# A nanobody against galactosamine-6-phosphate isomerase

The target is galactosamine-6-phosphate isomerase from a Chitinophagaceae bacterium, possibly one domain of the full protein. Its site is a largely helical surface spanning Glu, Lys, Leu, Ser and Gln side chains. All structures and binding outcomes here are computed predictions, with no assay behind them.

Target sequence: MLLAGVLISDLDNFSRNKVYVDTLEEYGKKILSKYQQRIRDVAALDFKRVVFLGSGALKGIARESQLKVQELTDGQVVCKYDSFLGLRHGPKAVIDKSTIVVYLFSRDSYVNQYEMDLVRSINGQKERMYEIGIGEAIKNKDKINLDLSIEVSSLNNIPEEYFAVCSVLPAQMLGLYKSIDLGLSPDSPSVNNTINRVVKGVNIYPYK

Starting nanobody: EVQLVESGGGLVQAGGSLRLSCVASGINASTDFMAWYRQPPGNERDWVATISPSDTEYADSVKGRFTVSRDNAKNTLYLQMNSLEPEDTATYYCWDISKLIWGQGTLVTVSS

The two are predicted to dock like this:
């Protein structure tokens, strides 16, 4: 009885690991399928800076996003990250008409209300080139202005760990396409091969 | 050789219907993520719809009017387009996302 219970628990862990990988691949392919061209178009804009914002655990994703774009563009695009609260209280001069702002929206509706307050403040007061929102489902879109809304899952609630990993994918795509537009290679001669690695593997490493 | 071939495009009046086909050859696409894109004249490609093994998703501009389906026995992806509008005029492409293969496109012209 007890040994069977332990074995069933071990089998459930294996099943969960397979479901985890399959679910990440599914969400990644959906993001790629829906947003590839829009992100390609954004990469063609003449931006010099990207600012990534995220609350709580999403601040870590904002940092990862910043590192991916800065590395892929060989530092030619200056990237910064902060929390929503950190930006509100810090120097706002970093956002200008050559800047793309990327908001990583919290799934917590209480936190999200404060995030939306900052977005509205930026919408009304700051010059910037382009504003991107990323979230599982971006609520209250009619109350803010975004140039691009990337919704990771509009129909299903995904576990937080999957949401976090999928939220990095748009930055990786943006950095890849911008790298190509800047003429950075020989390690990225095929955009399709790089995208395929993203879709099939949950990790993306720059080719060195 | 591996390819996707779209067909079924043509001229149709507003309010009409067309069914596009995308035949895969040299691969088994039955469990692949597949998408339809369209490129209006002089514009960039726009996402239309995605079909996965589990579900389908549609751009807001076509939801309720377009339906994606597939016939695995024929290795074929379909796009049923109803209530066509002049804004639907475009070259329609099928894309195998899992294998990163694009078709050559089929032109749909919707006249008013």
């Amino acid at each position: 009885m007890l040994l069977a219970g332990v074995l069933i628990s071990d089998l459930d862990n294996f099943s969960r690991n397979k479901v985890y990988v399959d679910t990440l691949e599914e969400y990644g392919k959906k993001i790629l399928s829906k947003y590839q061209q829009r992100i390609r178009d954004v990469a063609a804009l003449d931006f010099k800076r990207v600012v990534f914002l995220g609350s709580g655990a999403l601040k870590g994703i904002a940092r990862e996003s910043q590192l991916k774009v800065q590395e892929l563009t060989d530092g030619q695009v200056v990237c910064k990250y902060d929390s929503f609260l950190g930006l509100r209280h810090g120097p706002k001069a970093v956002i200008d008409k050559s800047t793309i702002v990327v908001y990583l929206f919290s799934r917590d509706s209480y936190v999200n209300q404060y995030e939306m307050d900052l977005v509205r403040s930026i919408n009304g007061q700051k010059e910037r080139m382009y504003e991107i929102g990323i979230g599982e489902a971006i609520k209250n879109k009619d109350k803010i202005n975004l140039d691009l809304s990337i919704e990771v899952s509009s129909l299903n609630n995904i576990p937080e760990e999957y949401f976090a990993v999928c939220s990095v994918l748009p930055a990786q795509m943006l950095g890849l396409y911008k790298s190509i537009d800047l003429g950075l290679s020989p390690d990225s001669p095929s955009v399709n091969n790089t995208i395929n690695r993203v879709v099939k593997g949950v990790n993306i490493y720059p080719y060195k | 050789e591996v390819q996707l071939v779209e067909s079924g495009g043509g001229l149709v009046q507003a309010g009409g219907s067309l069914r596009l086909s995308c035949v895969a050859s040299g691969i088994n696409a039955s469990t692949d993520f597949m998408a339809w894109y369209r490129q209006p004249p002089g514009n960039e490609r726009d996402w239309v719809a995605t079909i996965s093994p589990s579900d389908t998703e549609y751009a807001d501009s076509v939801k309720g009017r377009f339906t994606v389906s597939r016939d695995n026995a024929k290795n074929t992806l379909y796009l049923q387009m109803n209530s066509l509008e002049p804004e639907d005029t475009a070259t329609y492409y099928c894309w195998d996302i899992s294998k990163l293969i694009w078709g050559q496109g089929t032109l749909v012209t919707v006249s008013s």

Numbering runs sequentially along each chain, without an antibody scheme. The site covers the target's helical stretch from Glu26 to Gln37, with Ser190 to Asn192 alongside. Each design mutates the parent, meaning the best nanobody so far.

## The CDR2 and CDR3 edges

The first design has alanine in place of Glu57, aspartate in place of Ser98 and glutamate in place of Leu100, and is predicted to diminish binding sharply. No reliable pose emerges. Alanine cannot keep Glu57's salt bridge to target Lys34, and two acids enter CDR3 where contact was faint. Any of these could be responsible.

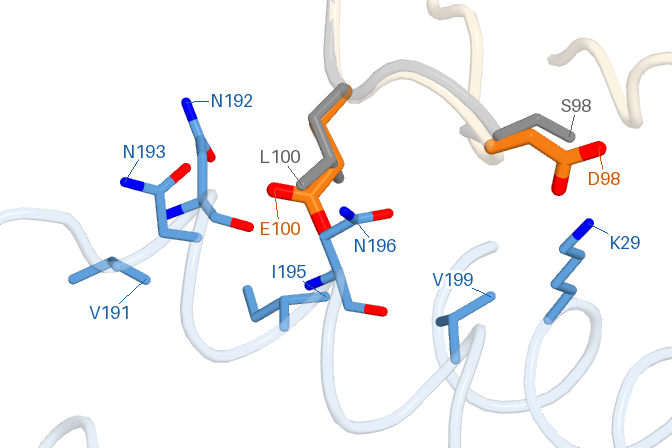
Glu100 and Asp98 overlaid on the parent's pose near target Lys29, Val191 and Asn192, with old side chains gray, new ones orange and target residues blue. Here and below, any dashes link polar atoms that lie close in one sampled model; a bond that most other predictions lack is treated as absent in the text.

Asparagine in place of Ser98 is expected to enhance affinity greatly. Serine only grazes target Lys29, whereas asparagine packs against it, and binder Ile97 now does too. The longer, neutral side chain probably helps CDR3 settle around the lysine. This design becomes the parent.

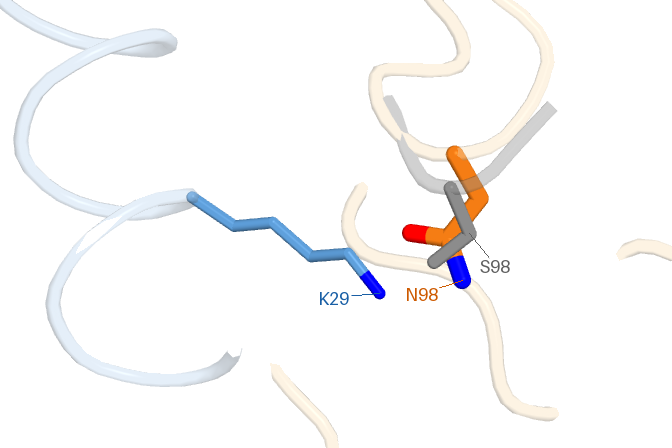
Asparagine in place of Ser98, with target Lys29.

## The face of the target helix

Tyrosine in place of Trp95 is predicted to be very damaging. In the parent, the tryptophan lies across target Leu32, Ser33 and Gln36, while the mutant has no dependable pose. A single ring likely covers too little of this patch.

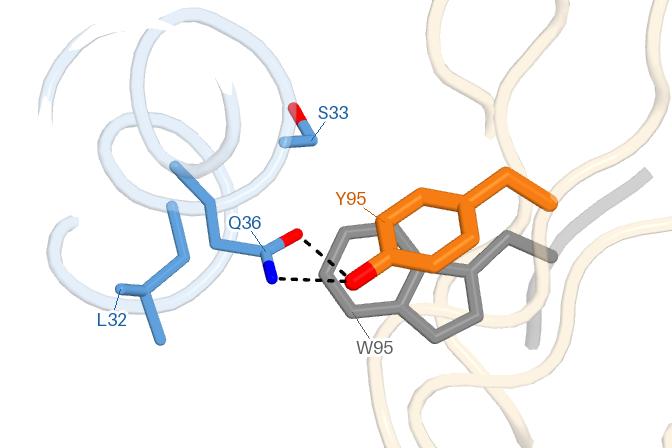
Tyrosine in place of Trp95, with target Leu32, Ser33 and Gln36.

Arginine in place of Phe33, in CDR1, is far inferior by the score. The phenyl ring rests on target Glu26, Lys29 and Lys30, whose side chains offer nonpolar stems despite their charged tips. Arginine removes the ring and brings positive charge toward two lysines, which may explain why no convincing complex forms.

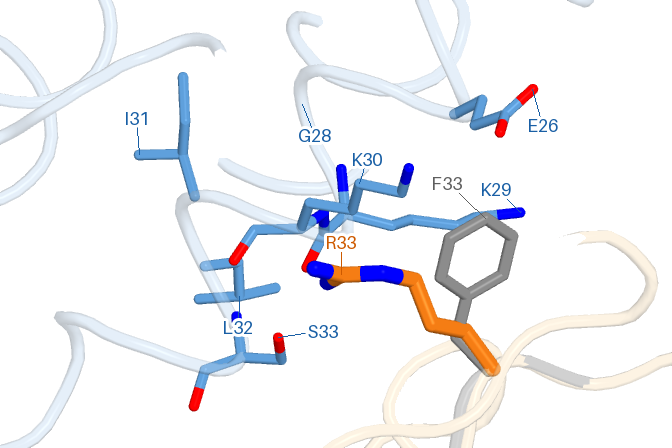
Arginine in place of Phe33, overlaid on the parent's pose near target Glu26, Lys29 and Lys30.

Arginine in place of Ser52, in CDR2, is expected to hurt badly. The serine sits just within reach of target Glu26 and Lys30. Arginine could in principle pair with the glutamate, but the pose becomes uncertain, perhaps through crowding or repulsion from the lysine.

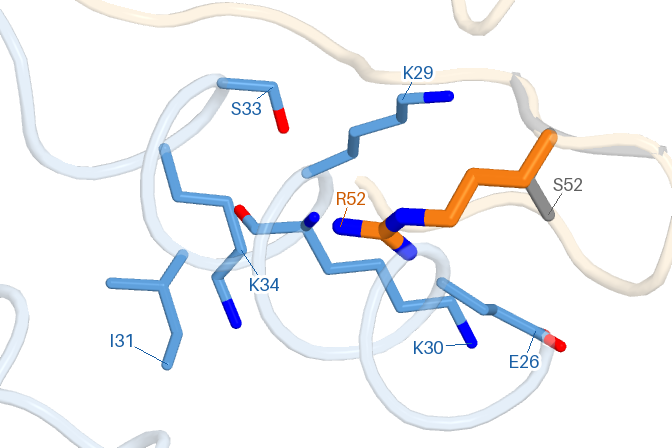
Arginine in place of Ser52, overlaid on the parent's pose near target Glu26 and Lys30.

Glycine in place of Ser52 is also predicted to diminish binding severely, again without a trustworthy pose. Bulk therefore cannot be the whole explanation at this position. Serine's faint contacts do not account for the loss, so its hydroxyl may support the loop's shape.

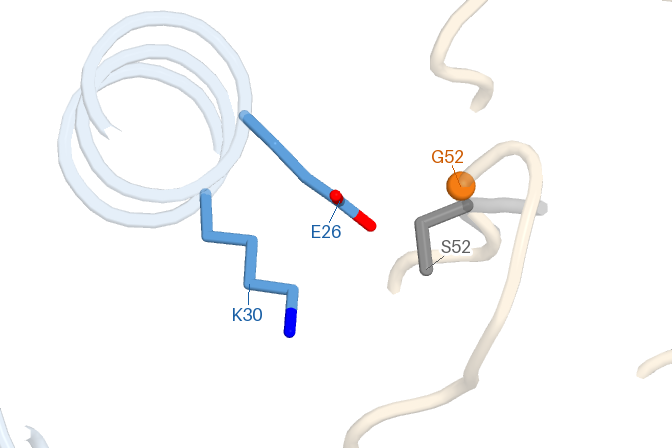
Glycine in place of Ser52, with target Glu26 and Lys30.

## CDR3 between the helix and Val191

Serine in place of Asn98, with glutamate in place of Leu100, is inferior by the score. Leucine only skims target Leu32 and Asn192, while glutamate packs on target Ser190 and Val191 and hydrogen-bonds to the latter's backbone. However, Ser98 scarcely reaches target Lys29, binder Ile97 loses its packing on that lysine, and both Ile97 and Trp95 come off target Leu32. The new contacts apparently do not repay these losses.

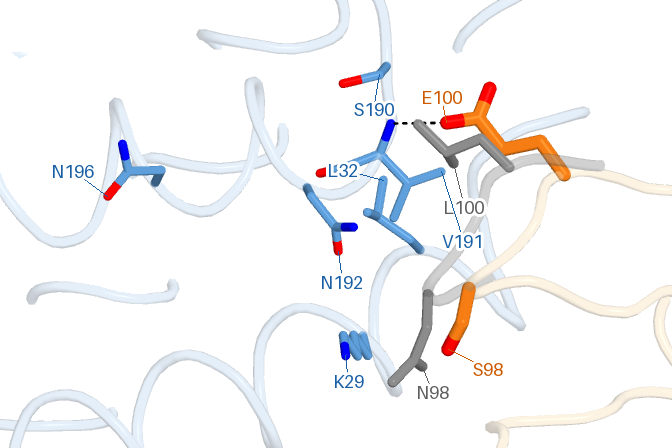
Glu100 and Ser98, with target Lys29, Leu32 and Ser190 to Asn192.

Isoleucine in place of Thr31, with valine in place of Ile97, is predicted to boost binding. Position 31 makes no lasting target contact either way. The smaller valine keeps target Lys29 and Ser33 but gives up Leu32, and binder Tyr37 and Asn98 lose some packing. In CDR2, Ser52 and Ser54's backbone gain hydrogen bonds to target Glu26, and Ser54 gains one to Lys30. The nanobody may be seated slightly differently, though neither mutation can be credited alone. Both pass into the new parent.

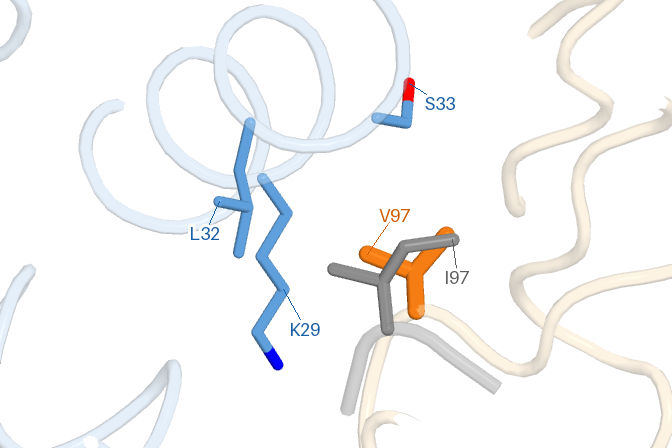
Valine in place of Ile97, with target Lys29, Leu32 and Ser33.

Glutamate in place of Leu100, on its own, is expected to reduce affinity. It keeps the packing that leucine now makes on target Ser190 and Val191, and adds hydrogen bonds along Ser190 to Asn192. Other contacts shift, with gains offset by losses: binder Trp95 trades target Leu32 for Val191, Thr50 stops packing on target Ser33, and Ser54 loses its bond to target Lys30. In this parent, the extra hydrogen bonds seem to cost some of the fit on the helix.

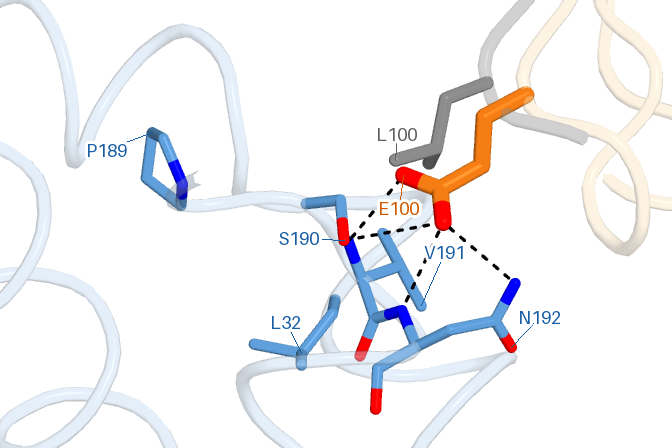
Glutamate in place of Leu100, with target Leu32 and Pro189 to Asn192.

Serine in place of Lys99 is predicted to be tolerated, with essentially no change. Neither residue holds a steady target contact, and the only loss is binder Leu100's packing on target Ser190. The parent is kept.

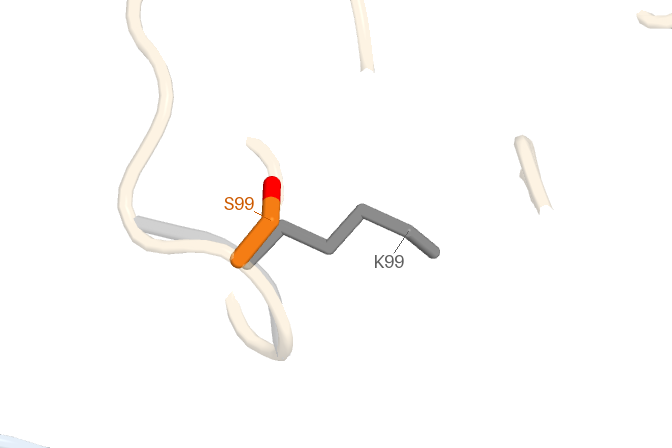
Serine in place of Lys99, with no target residue near enough to draw.

## The loops around Glu26, Lys29 and Lys30

Glycine in place of Pro53, with isoleucine in place of Val97, is far inferior by the score. Proline only brushes target Glu26, valine packs on target Lys29 and Ser33, and the double mutant has no reliable pose. Since Ile97 was accommodated in earlier parents, a loosened CDR2 is a plausible but unproven cause.

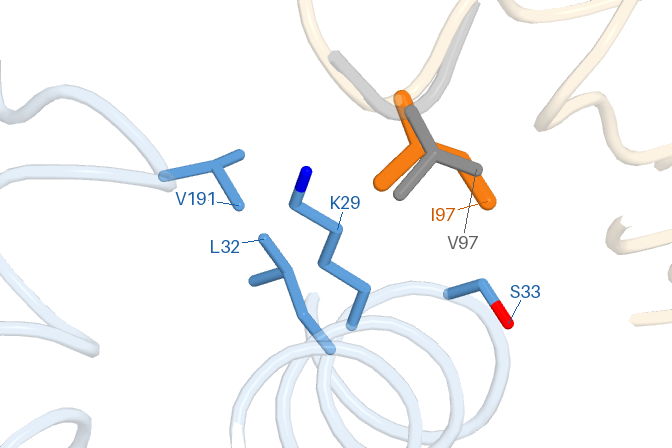
Isoleucine in place of Val97, overlaid on the parent's pose near target Lys29, Leu32 and Ser33.

Isoleucine in place of Phe33, with glutamate in place of Asp55, is expected to reduce affinity greatly. Isoleucine still meets target Glu26 and Lys29 but misses Lys30. Glu55 keeps the salt bridge to that lysine, avoids aspartate's closeness to target Glu26 and reaches target Leu155. Binder Ser52 and Asn98 gain packing, while Ser54 loses its bond to target Lys30. These modest shifts hardly explain so large a drop, although losing the flat ring is a candidate.

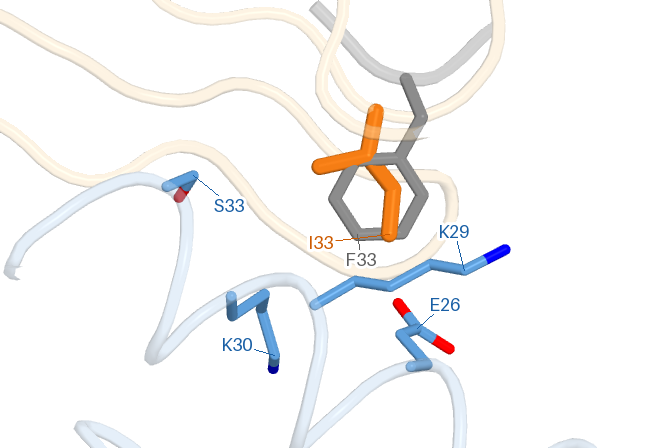
Isoleucine in place of Phe33, with target Glu26, Lys29, Lys30 and Ser33.

Aspartate in place of Ser54, isoleucine in place of Val97 and tyrosine in place of Asn98 are together predicted to be very damaging. In the parent, Ser54 hydrogen-bonds to target Glu26 and Lys30, and Asn98 to target Lys29. The mutant cannot be placed with confidence. An acid facing the target's glutamate and added bulk in CDR3 are both possible reasons.

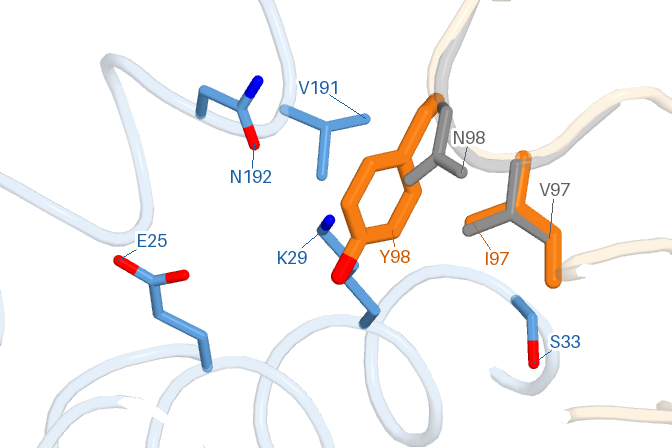
Ile97 and Tyr98 overlaid on the parent's pose near target Lys29, Ser33 and Asn192.

Glutamine in place of both Ser52 and Ser54 is expected to hurt greatly. Both serines hydrogen-bond to target Glu26, and their replacement leaves no credible pose. Glutamine can also donate hydrogen bonds, but is probably too long for this close approach.

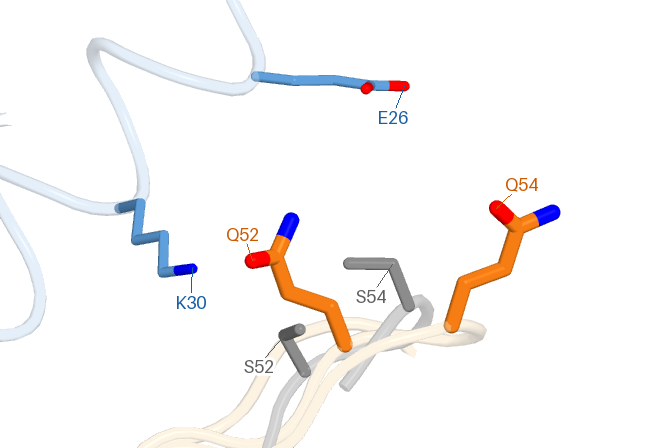
Glutamines in place of Ser52 and Ser54, with target Glu26 and Lys30.

## CDR3 beside Asn192

Serine in place of both Asn98 and Lys99, with glutamate in place of Leu100, is superior by the score. Position 98 gives up its hydrogen bond to target Lys29, and its backbone, like Val97's, bonds to target Asn192. Ser99 makes no steady contact. Glu100 packs on target Leu32, Ser190 and Val191 and hydrogen-bonds along Ser190 to Asn192. Binder Val97 also reaches target Leu32, and Tyr37 packs on target Gln37.

Unlike the earlier posed designs with Glu100, this one keeps Trp95 on target Leu32. The neighbouring serines may let the glutamate engage without disturbing the helix contacts, but the gain belongs to the combination, and all three mutations are kept.

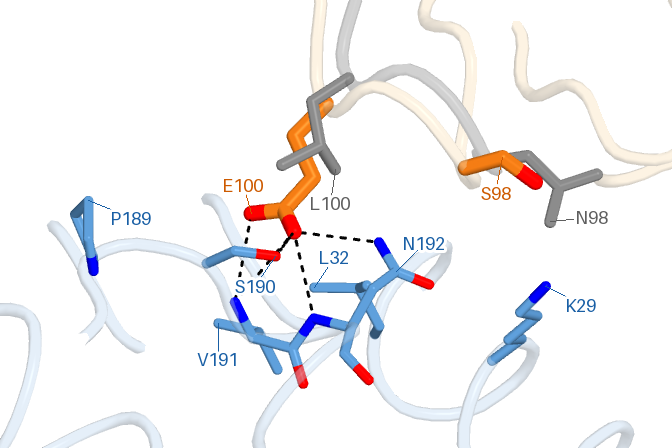
Glu100 and Ser98, with target Lys29, Leu32 and Pro189 to Asn192.

## What this target wants

That design is the overall best, with a confidently modelled interface and a large predicted gain over the start. It carries Ile31, Val97, Ser99 and Glu100, with position 98 back to serine.

Final nanobody: EVQLVESGGGLVQAGGSLRLSCVASGINASIDFMAWYRQPPGNERDWVATISPSDTEYADSVKGRFTVSRDNAKNTLYLQMNSLEPEDTATYYCWDVSSEIWGQGTLVTVSS

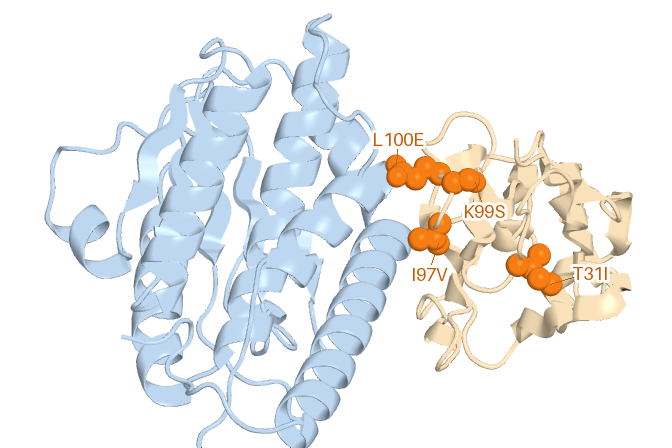
The final complex, with the target pale blue, the nanobody pale orange and side chains that differ from the start as orange spheres.

The predictions favor broad aromatic cover of the helix: Phe33 over target Glu26, Lys29 and Lys30, and Trp95 over target Leu32, Ser33 and Gln36, with a compact hydrophobic residue at 97. They favor small hydroxyl side chains in CDR2, with Ser52 and Ser54 bonding to target Glu26 and Thr50 to target Ser33. The best design also retains Asp55 and Glu57, paired with target Lys30 and Lys34, and framework contacts from Tyr37, Arg45 and Trp47, though none was tested alone.

At the CDR3 edge, the predictions favor a small neutral polar residue at 98, and favor Glu100 against target Ser190 to Asn192 only in the design that also has serines at 98 and 99. They argue against a smaller ring at 95, arginine at 33, long side chains or glycine at 52, and new hydrogen bonds that come at the expense of packing on the helix.